The starting design is a 64-residue minibinder with three helices, set against its target, a YokE-like PH domain-containing protein from an Anaerolineae bacterium. Every structure and binding effect here is computed; none is measured.

Target sequence: MGEKLSLEKIQRELSQHLEPGETLLVCGYGAIGVKSCYIGLSDRRLLLNERTLRDESKGLEEIPLADIAEAQIKKPRLFPLDMYLAGLLMKQRRLWIRTHSGRRLEITLQKLLPVKGNETVAERIMAELQARVPGLAQSS

Starting design: QEESKEEKERLYKIFFYSVIGIAIHDKDLALKILEEFQKISNSPEASFVIFTALNVIFILDELQ

Computed backbone of the complex, before any changes:
């Protein structure tokens, strides 16, 4: 039985992957496709730590900030309607990212009671990307 | 195709609420069901169902 899910757990586990001098700026819990992930943004890269449904690490992936070409935040999908309304209530955001290498990534983030502030993660990541990635494209 | 969309929506709702009902009484069974669903699914609807159900399960786990 692992430690219960919390923002502190996410921050600690992501920080174990940081290099000397690297600072973790934002962290949260999201979904990529049908998979669960710890999501981190450092001053150097986007960190994606896939989790099992039992909150066990399955591996770490990274996207350097320099490889991020475009980002945008989208609202919940419209279908099906009751899930759309639930997404609005949970303040769901879909953080979409395109890399210069052609990779496309969509991270779903929403309110998650054990993870304080998870509903603000997408906007905080976007703000940091806008500040740190020159020429970042985003949809109007 | 559009008839299939309405039926798909109904099936996702039934699945979602069934998993939540199970999770109230047997978290491990609910997780096993979600794990199997995760293996056979790769759609935005499935992603939403899994992630939202997991949110409820985490809430139940926190209450212990």
């Amino acid at each position: 039985m692992g430690e219960k899910l919390s923002l502190e757990k996410i921050q600690r586990e992501l920080s174990q992957h940081l290099e000397p001098g690297e600072t973790l700026l934002v962290c949260g819990y999201g979904a990529i496709g049908v998979k669960s992930c710890y999501i981190g943004l450092s001053d150097r890269r986007l960190l994606l730590n896939e989790r099992t449904l039992r909150d066990e690490s399955k591996g770490l992936e990274e996207i350097p900030l320099a490889d991020i070409a475009e980002a945008q935040i989208k609202k919940p999908r419209l279908f099906p309607l009751d899930m759309y309304l639930a997404g609005l209530l949970m303040k769901q955001r879909r953080l979409w990212i395109r890399t210069h290498s052609g990779r496309r990534l969509e991270i779903t983030l929403q309110k998650l009671l054990p993870v304080k502030g998870n509903e603000t993660v997408a906007e905080r990541i976007m703000a940091e990307l806008q500040a740190r990635v020159p020429g970042l494209a985003q949809s109007s | 195709q559009e008839e299939s969309k309405e039926e798909k929506e109904r099936l996702y709702k039934i699945f979602f609420y069934s998993v939540i009902g199970i999770a109230i009484h047997d978290k491990d069974l609910a997780l096993k069901i979600l794990e199997e669903f995760q293996k056979i699914s790769n759609s935005p609807e499935a992603s939403f169902v899994i992630f939202t159900a997991l949110n409820v399960i985490f809430i139940l786990d926190e209450l212990q």

Binder helix 1 meets target F79, P80 and D82. Helix 2 lies against target L53 and forms salt bridges with target R54. Helix 3 lays a largely hydrophobic face across target Y29, V34, M83 and L112. Each round makes swaps in the binder and compares the result with the baseline, the best design so far.

Problem 1. Does the N42W, I50V, F51H variant enhance predicted binding?

Solution. No, it greatly reduces it. In helix 3 of the baseline, I50 rests on target V34 and F51 covers target Y29, A31 and Q110, while loop residue N42 only grazes V34. The variant has no reliable placement, so no single swap can be blamed.

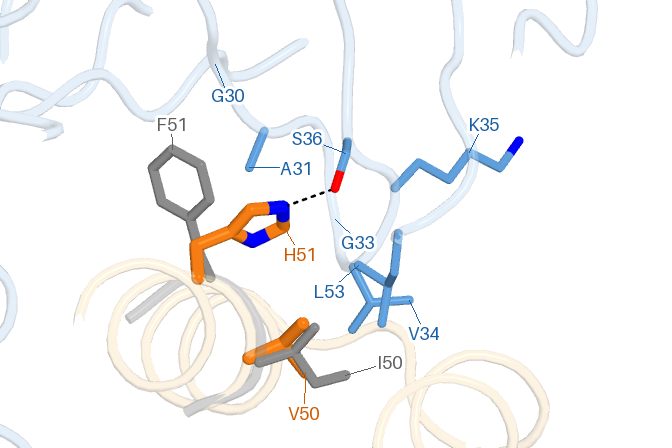
F51H and I50V near target A31, V34 and S36, with old side chains gray, new ones orange and target residues blue. The close-ups each come from a single predicted structure, whose polar contacts are dashed; the text counts only contacts that most of the models share.

Problem 2. True or false: E9D, F51H and F58R together change predicted binding very little.

Solution. False; it improves. H51 trades some of the phenyl ring's packing for a hydrogen bond to target S36, and touches target A31 and V34. R58, also in helix 3, leaves target L112 and P114 but keeps L5 and hydrogen-bonds to Y29. In helix 1, the shorter D9 keeps target P80, loses F79 and no longer crowds the like-charged D82. Polar partners for two target hydroxyls may outweigh the lost packing and a lost bond from N55 to the target backbone. All three swaps enter the baseline.

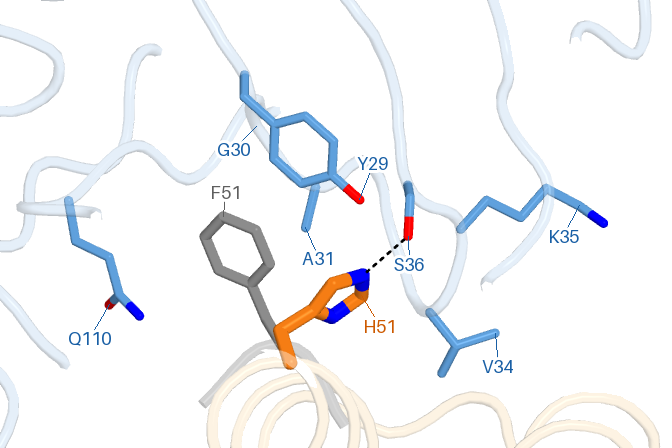
F51H beside target Y29, A31, V34 and S36.

Problem 3. What verdict would you give K13P, L31V and E35R for binding?

Solution. Unfavourable; predicted binding falls steeply, and no dependable pose emerges. Baseline K13 pairs with target D82, while L31 and E35 in helix 2 engage target R54. Proline may disrupt helix 1, and arginine at binder position 35 would face a like charge.

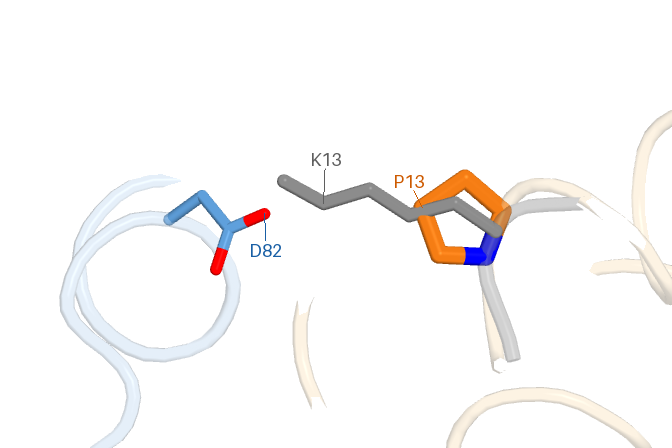
K13P beside target D82, with the variant laid onto the baseline pose.

Problem 4. Is the N42S, S47A, R58E variant an upgrade or a downgrade?

Solution. A large predicted downgrade. Loop position 42 stays marginal. A47 still touches target V34 but lacks the hydroxyl that bonds to the backbone of target G33. E58 gives up target L5 and the Y29 hydrogen bond, touching P114 instead. Either lost bond could contribute.

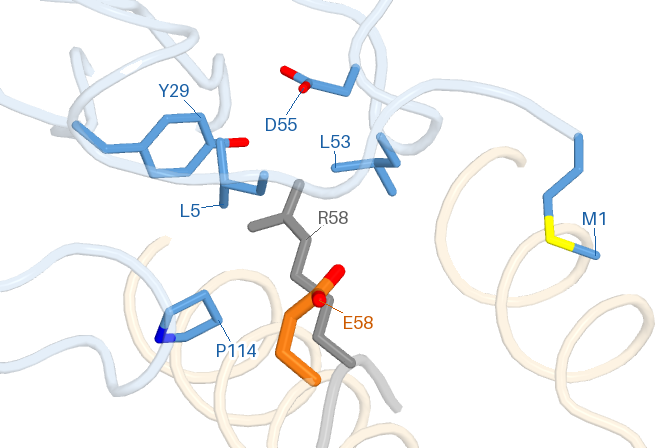
R58E among target L5, Y29 and P114.

Problem 5. Predict the direction in which H51W shifts affinity.

Solution. Downward; modelled affinity drops sharply. Tryptophan spreads over target Y29, G30, A31 and Q110, but the hydrogen bond to target S36 disappears and binder I50 loses target L53. The larger ring probably fits this site poorly, despite touching more of it.

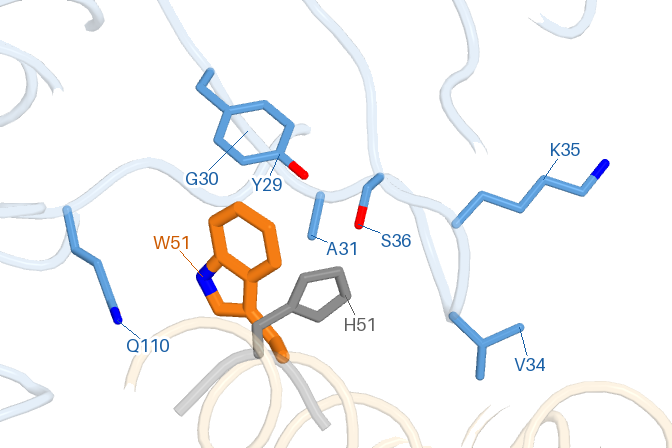
H51W against target Y29, A31, S36 and Q110.

Problem 6. Is predicted binding enhanced by E35K?

Solution. No, it is greatly diminished. E35 lies against target L53 and forms a salt bridge with target R54. Lysine reverses the charge, and the binder no longer settles convincingly. This lone swap suggests that the charge pair anchors helix 2.

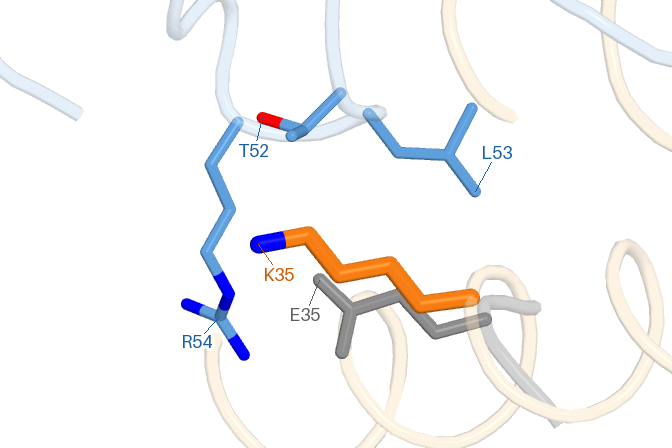
E35K near target L53 and R54, with the variant laid onto the baseline pose.

Problem 7. Does the D9R, P44I, R58W variant enhance predicted binding?

Solution. No, it is about unaltered. R9 still touches target P80, and I44 in helix 3 meets target L78 instead of R77. W58 loses the hydrogen bond to target Y29 but packs against it, along with L5, L112 and P114. Added packing may offset the lost bond. The baseline stays.

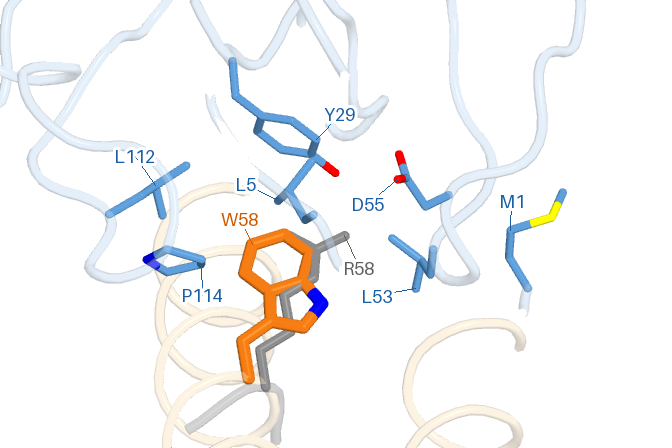
R58W among target L5, Y29, L112 and P114.

Problem 8. True or false: F48V, H51W and L54Y together change predicted binding very little.

Solution. False; it deteriorates badly, leaving no trustworthy pose. These helix 3 positions ordinarily meet target M83, S36 and L53, respectively. H51W is already costly alone, so the other two swaps cannot be judged.

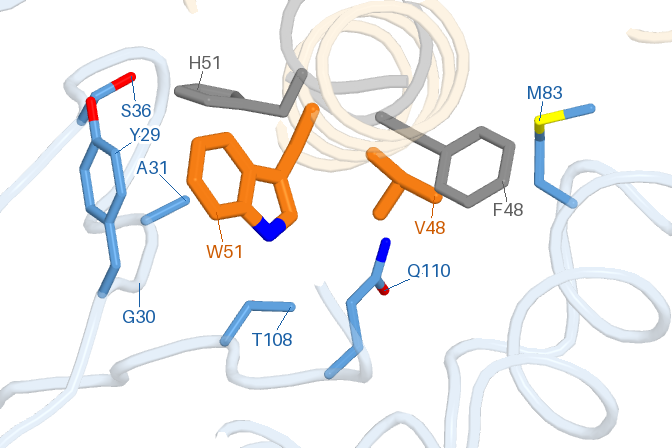
H51W and F48V near target Y29, S36, M83 and Q110.

Problem 9. What verdict would you give S41R, L54M and N55F?

Solution. Neutral; predicted binding is roughly flat. Loop residue R41 only brushes target V34, as serine does, and M54 preserves the contact with target L53. F55 extends from target L112 to M90 and L113, but the extra hydrophobic contact brings no net gain. The baseline stays.

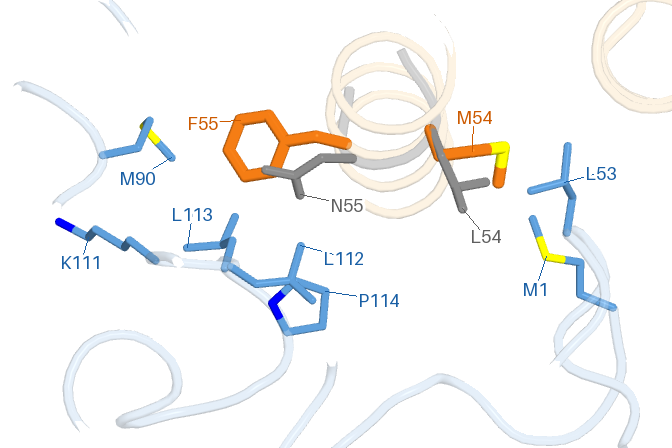
N55F and L54M near target L53, M90, L112 and L113.

Problem 10. Is the K27N, E35L, E62Q variant an upgrade or a downgrade?

Solution. A severe predicted downgrade. N27 in helix 2 loses a faint touch on target M1, and Q62 in helix 3 settles against target P114. L35 cannot form the salt bridge with target R54 and scarcely reaches L53. Given E35K, that loss is the likeliest cause.

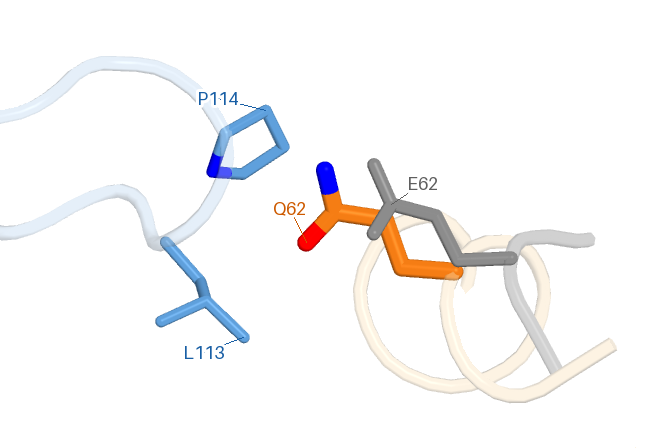
E62Q beside target L113 and P114.

Problem 11. Predict the direction in which K5E, L31I and F48H shift affinity.

Solution. Downward; expected affinity drops. I31 still meets target R54 and H48 still meets target M83, but E5 in helix 1 loses lysine's contact with target F79. That loss may matter, though it is not tested alone.

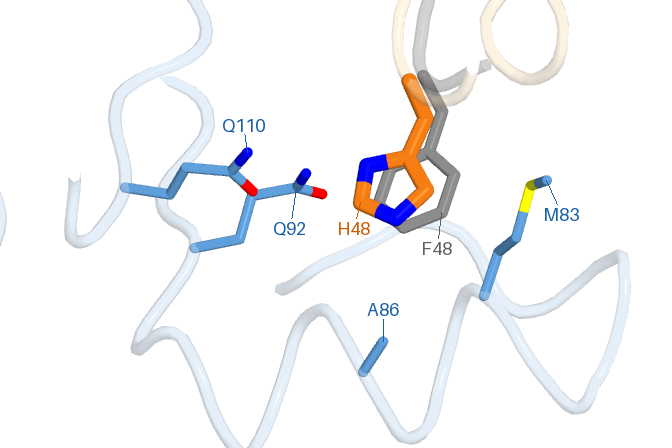
F48H near target M83, A86, Q92 and Q110.

Problem 12. Is predicted binding enhanced by L34M, E35Q and F48Y?

Solution. No, it is heavily diminished, and the pose is uncertain. Baseline L34 in helix 2 hardly reaches target L53, while F48 rests on target M83. Glutamine keeps the size of E35 without its charge, so the missing bridge to target R54 is again suspect.

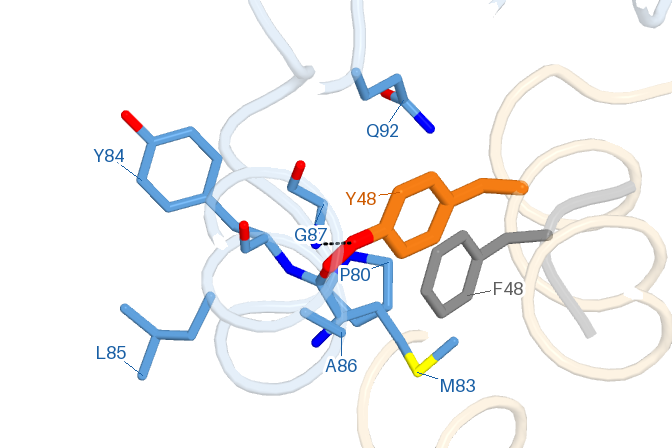
F48Y near target M83, G87 and Q92.

Problem 13. Does K13R enhance predicted binding?

Solution. Yes, it does. Yet K13 forms a salt bridge with target D82, whereas R13, equally positive, holds no steady contact with the target. The contacts do not explain this gain. R13 joins the baseline.

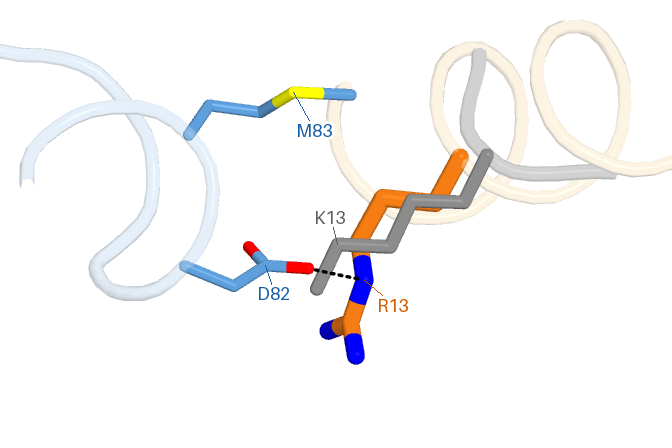
K13R near target D82 and M83.

Problem 14. True or false: L31I, K32D and F48H together change predicted binding very little.

Solution. False; it improves. I31 keeps target R54 and lets go of M1. D32 replaces a positive charge near R54 with a negative one, adding a salt bridge from helix 2. H48 retains target F79 and hydrogen-bonds to D82, while binder R13 now bonds to target Y84. L31I and F48H also appear in round 11, so K32D, the absence of K5E or the R13 background may make the difference. All three swaps carry forward.

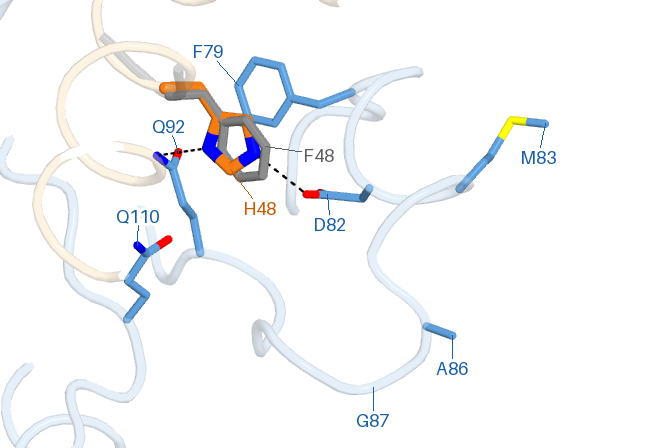
F48H beside target F79, D82 and M83.

Problem 15. What verdict would you give R13M, F16D and L54Y?

Solution. Unfavourable; predicted binding goes far down. M13 loses the hydrogen bond and packing with target Y84, and D16 abandons target L81 and L85, leucines that suit a phenyl ring better than a charge. Y54 keeps target L53 and adds Y29, apparently too little to offset the losses in helix 1.

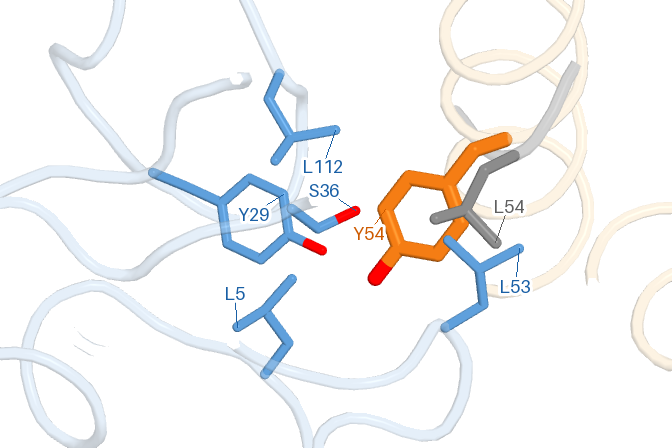
L54Y among target Y29, S36 and L53.

Problem 16. Is the F16W, E45D, A46M variant an upgrade or a downgrade?

Solution. A major predicted downgrade. W16 meets target M83 instead of L81 and L85, and binder R13 shifts from target Y84 to D82. In helix 3, D45 keeps target F79, while M46 makes no lasting contact. The bulkier ring may unseat helix 1.

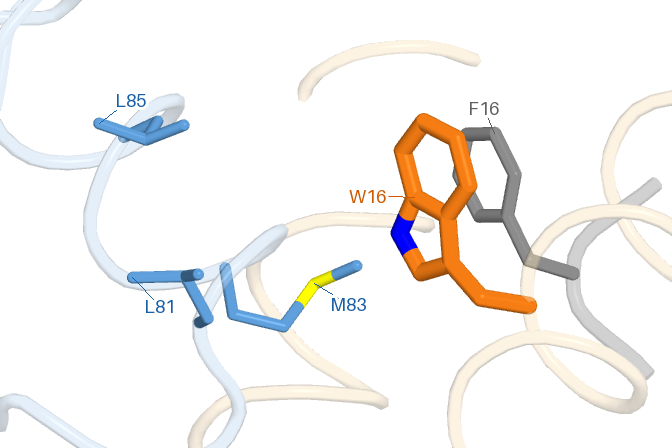
F16W near target L81, M83 and L85.

Problem 17. Predict the direction in which L34F, E35D and H48N shift affinity.

Solution. Downward; computed affinity falls a long way, with no credible pose. F34 adds bulk where leucine skims target L53. D35 keeps the charge but may be too short to reach target R54, and N48 removes the ring lying on target F79. Their shares cannot be separated.

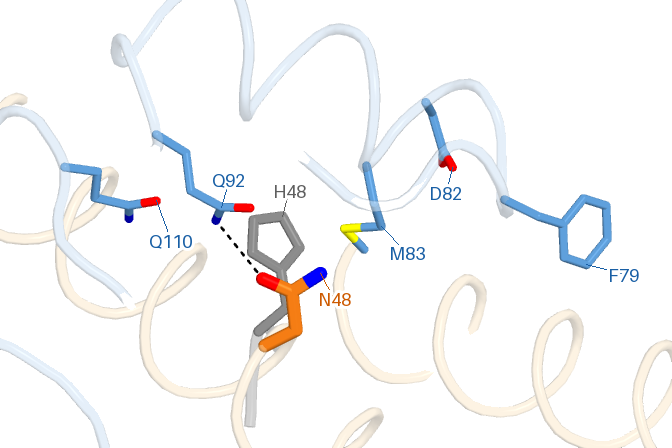
H48N near target F79, D82 and M83.

Problem 18. Is predicted binding enhanced by Y17M, S43Y and H48M?

Solution. No, it is much diminished. M17 in helix 1 loses a light touch on target Y84, and loop residue Y43 remains peripheral. M48 exchanges target F79 and the D82 hydrogen bond for M83 and A86. Binder R13 and F16 also lose target Y84 and L81, suggesting that these neighbouring contacts depend on one another.

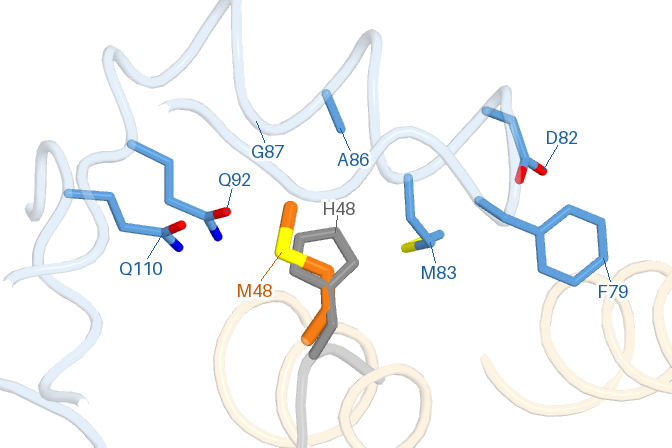
H48M among target F79, D82, M83 and A86.

The best design overall comes from round 14 and carries E9D, K13R, L31I, K32D, F48H, F51H and F58R. Its predicted binding is far better than that of the start, and its interface is modelled with confidence.

Final design: QEESKEEKDRLYRIFFYSVIGIAIHDKDLAIDILEEFQKISNSPEASHVIHTALNVIRILDELQ

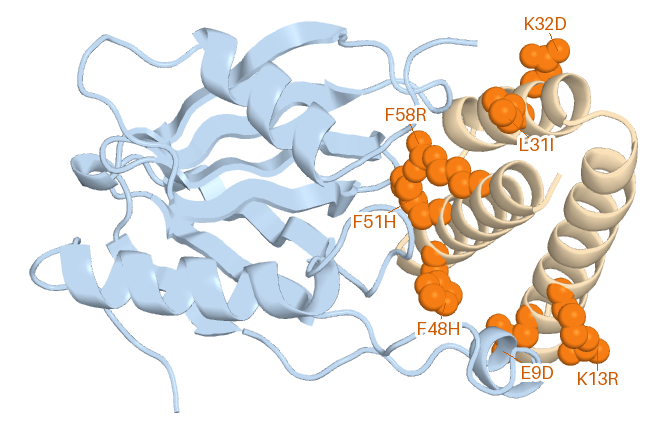
The final complex, with the target pale blue, the binder pale orange and side chains that differ from the start as orange spheres.

What does this target want? The predictions favour acidic side chains around target R54, supplied by binder D28, D32 and E35. Glutamate at 35 has the most consistent support: every variant replacing it fares far worse, although only lysine is tested alone.

Along helix 3, they favour polar partners for the target's polar groups: H48 for target D82, H51 for target S36, R58 for target Y29 and S47 for the target backbone at G33. Binder position 58 also appears to accept an aromatic ring. Hydrophobic binder residues I50, L54 and I59 cover target V34, L53 and L113. In helix 1, the models prefer arginine at 13, facing target Y84, and phenylalanine at 16, against target L81 and L85.

The clearest things to avoid are a positive charge at binder position 35 and tryptophan at 51. Combinations that pull helix 1 away from target L81 and Y84 also fare poorly, and a broader contact surface is not enough to improve predicted binding.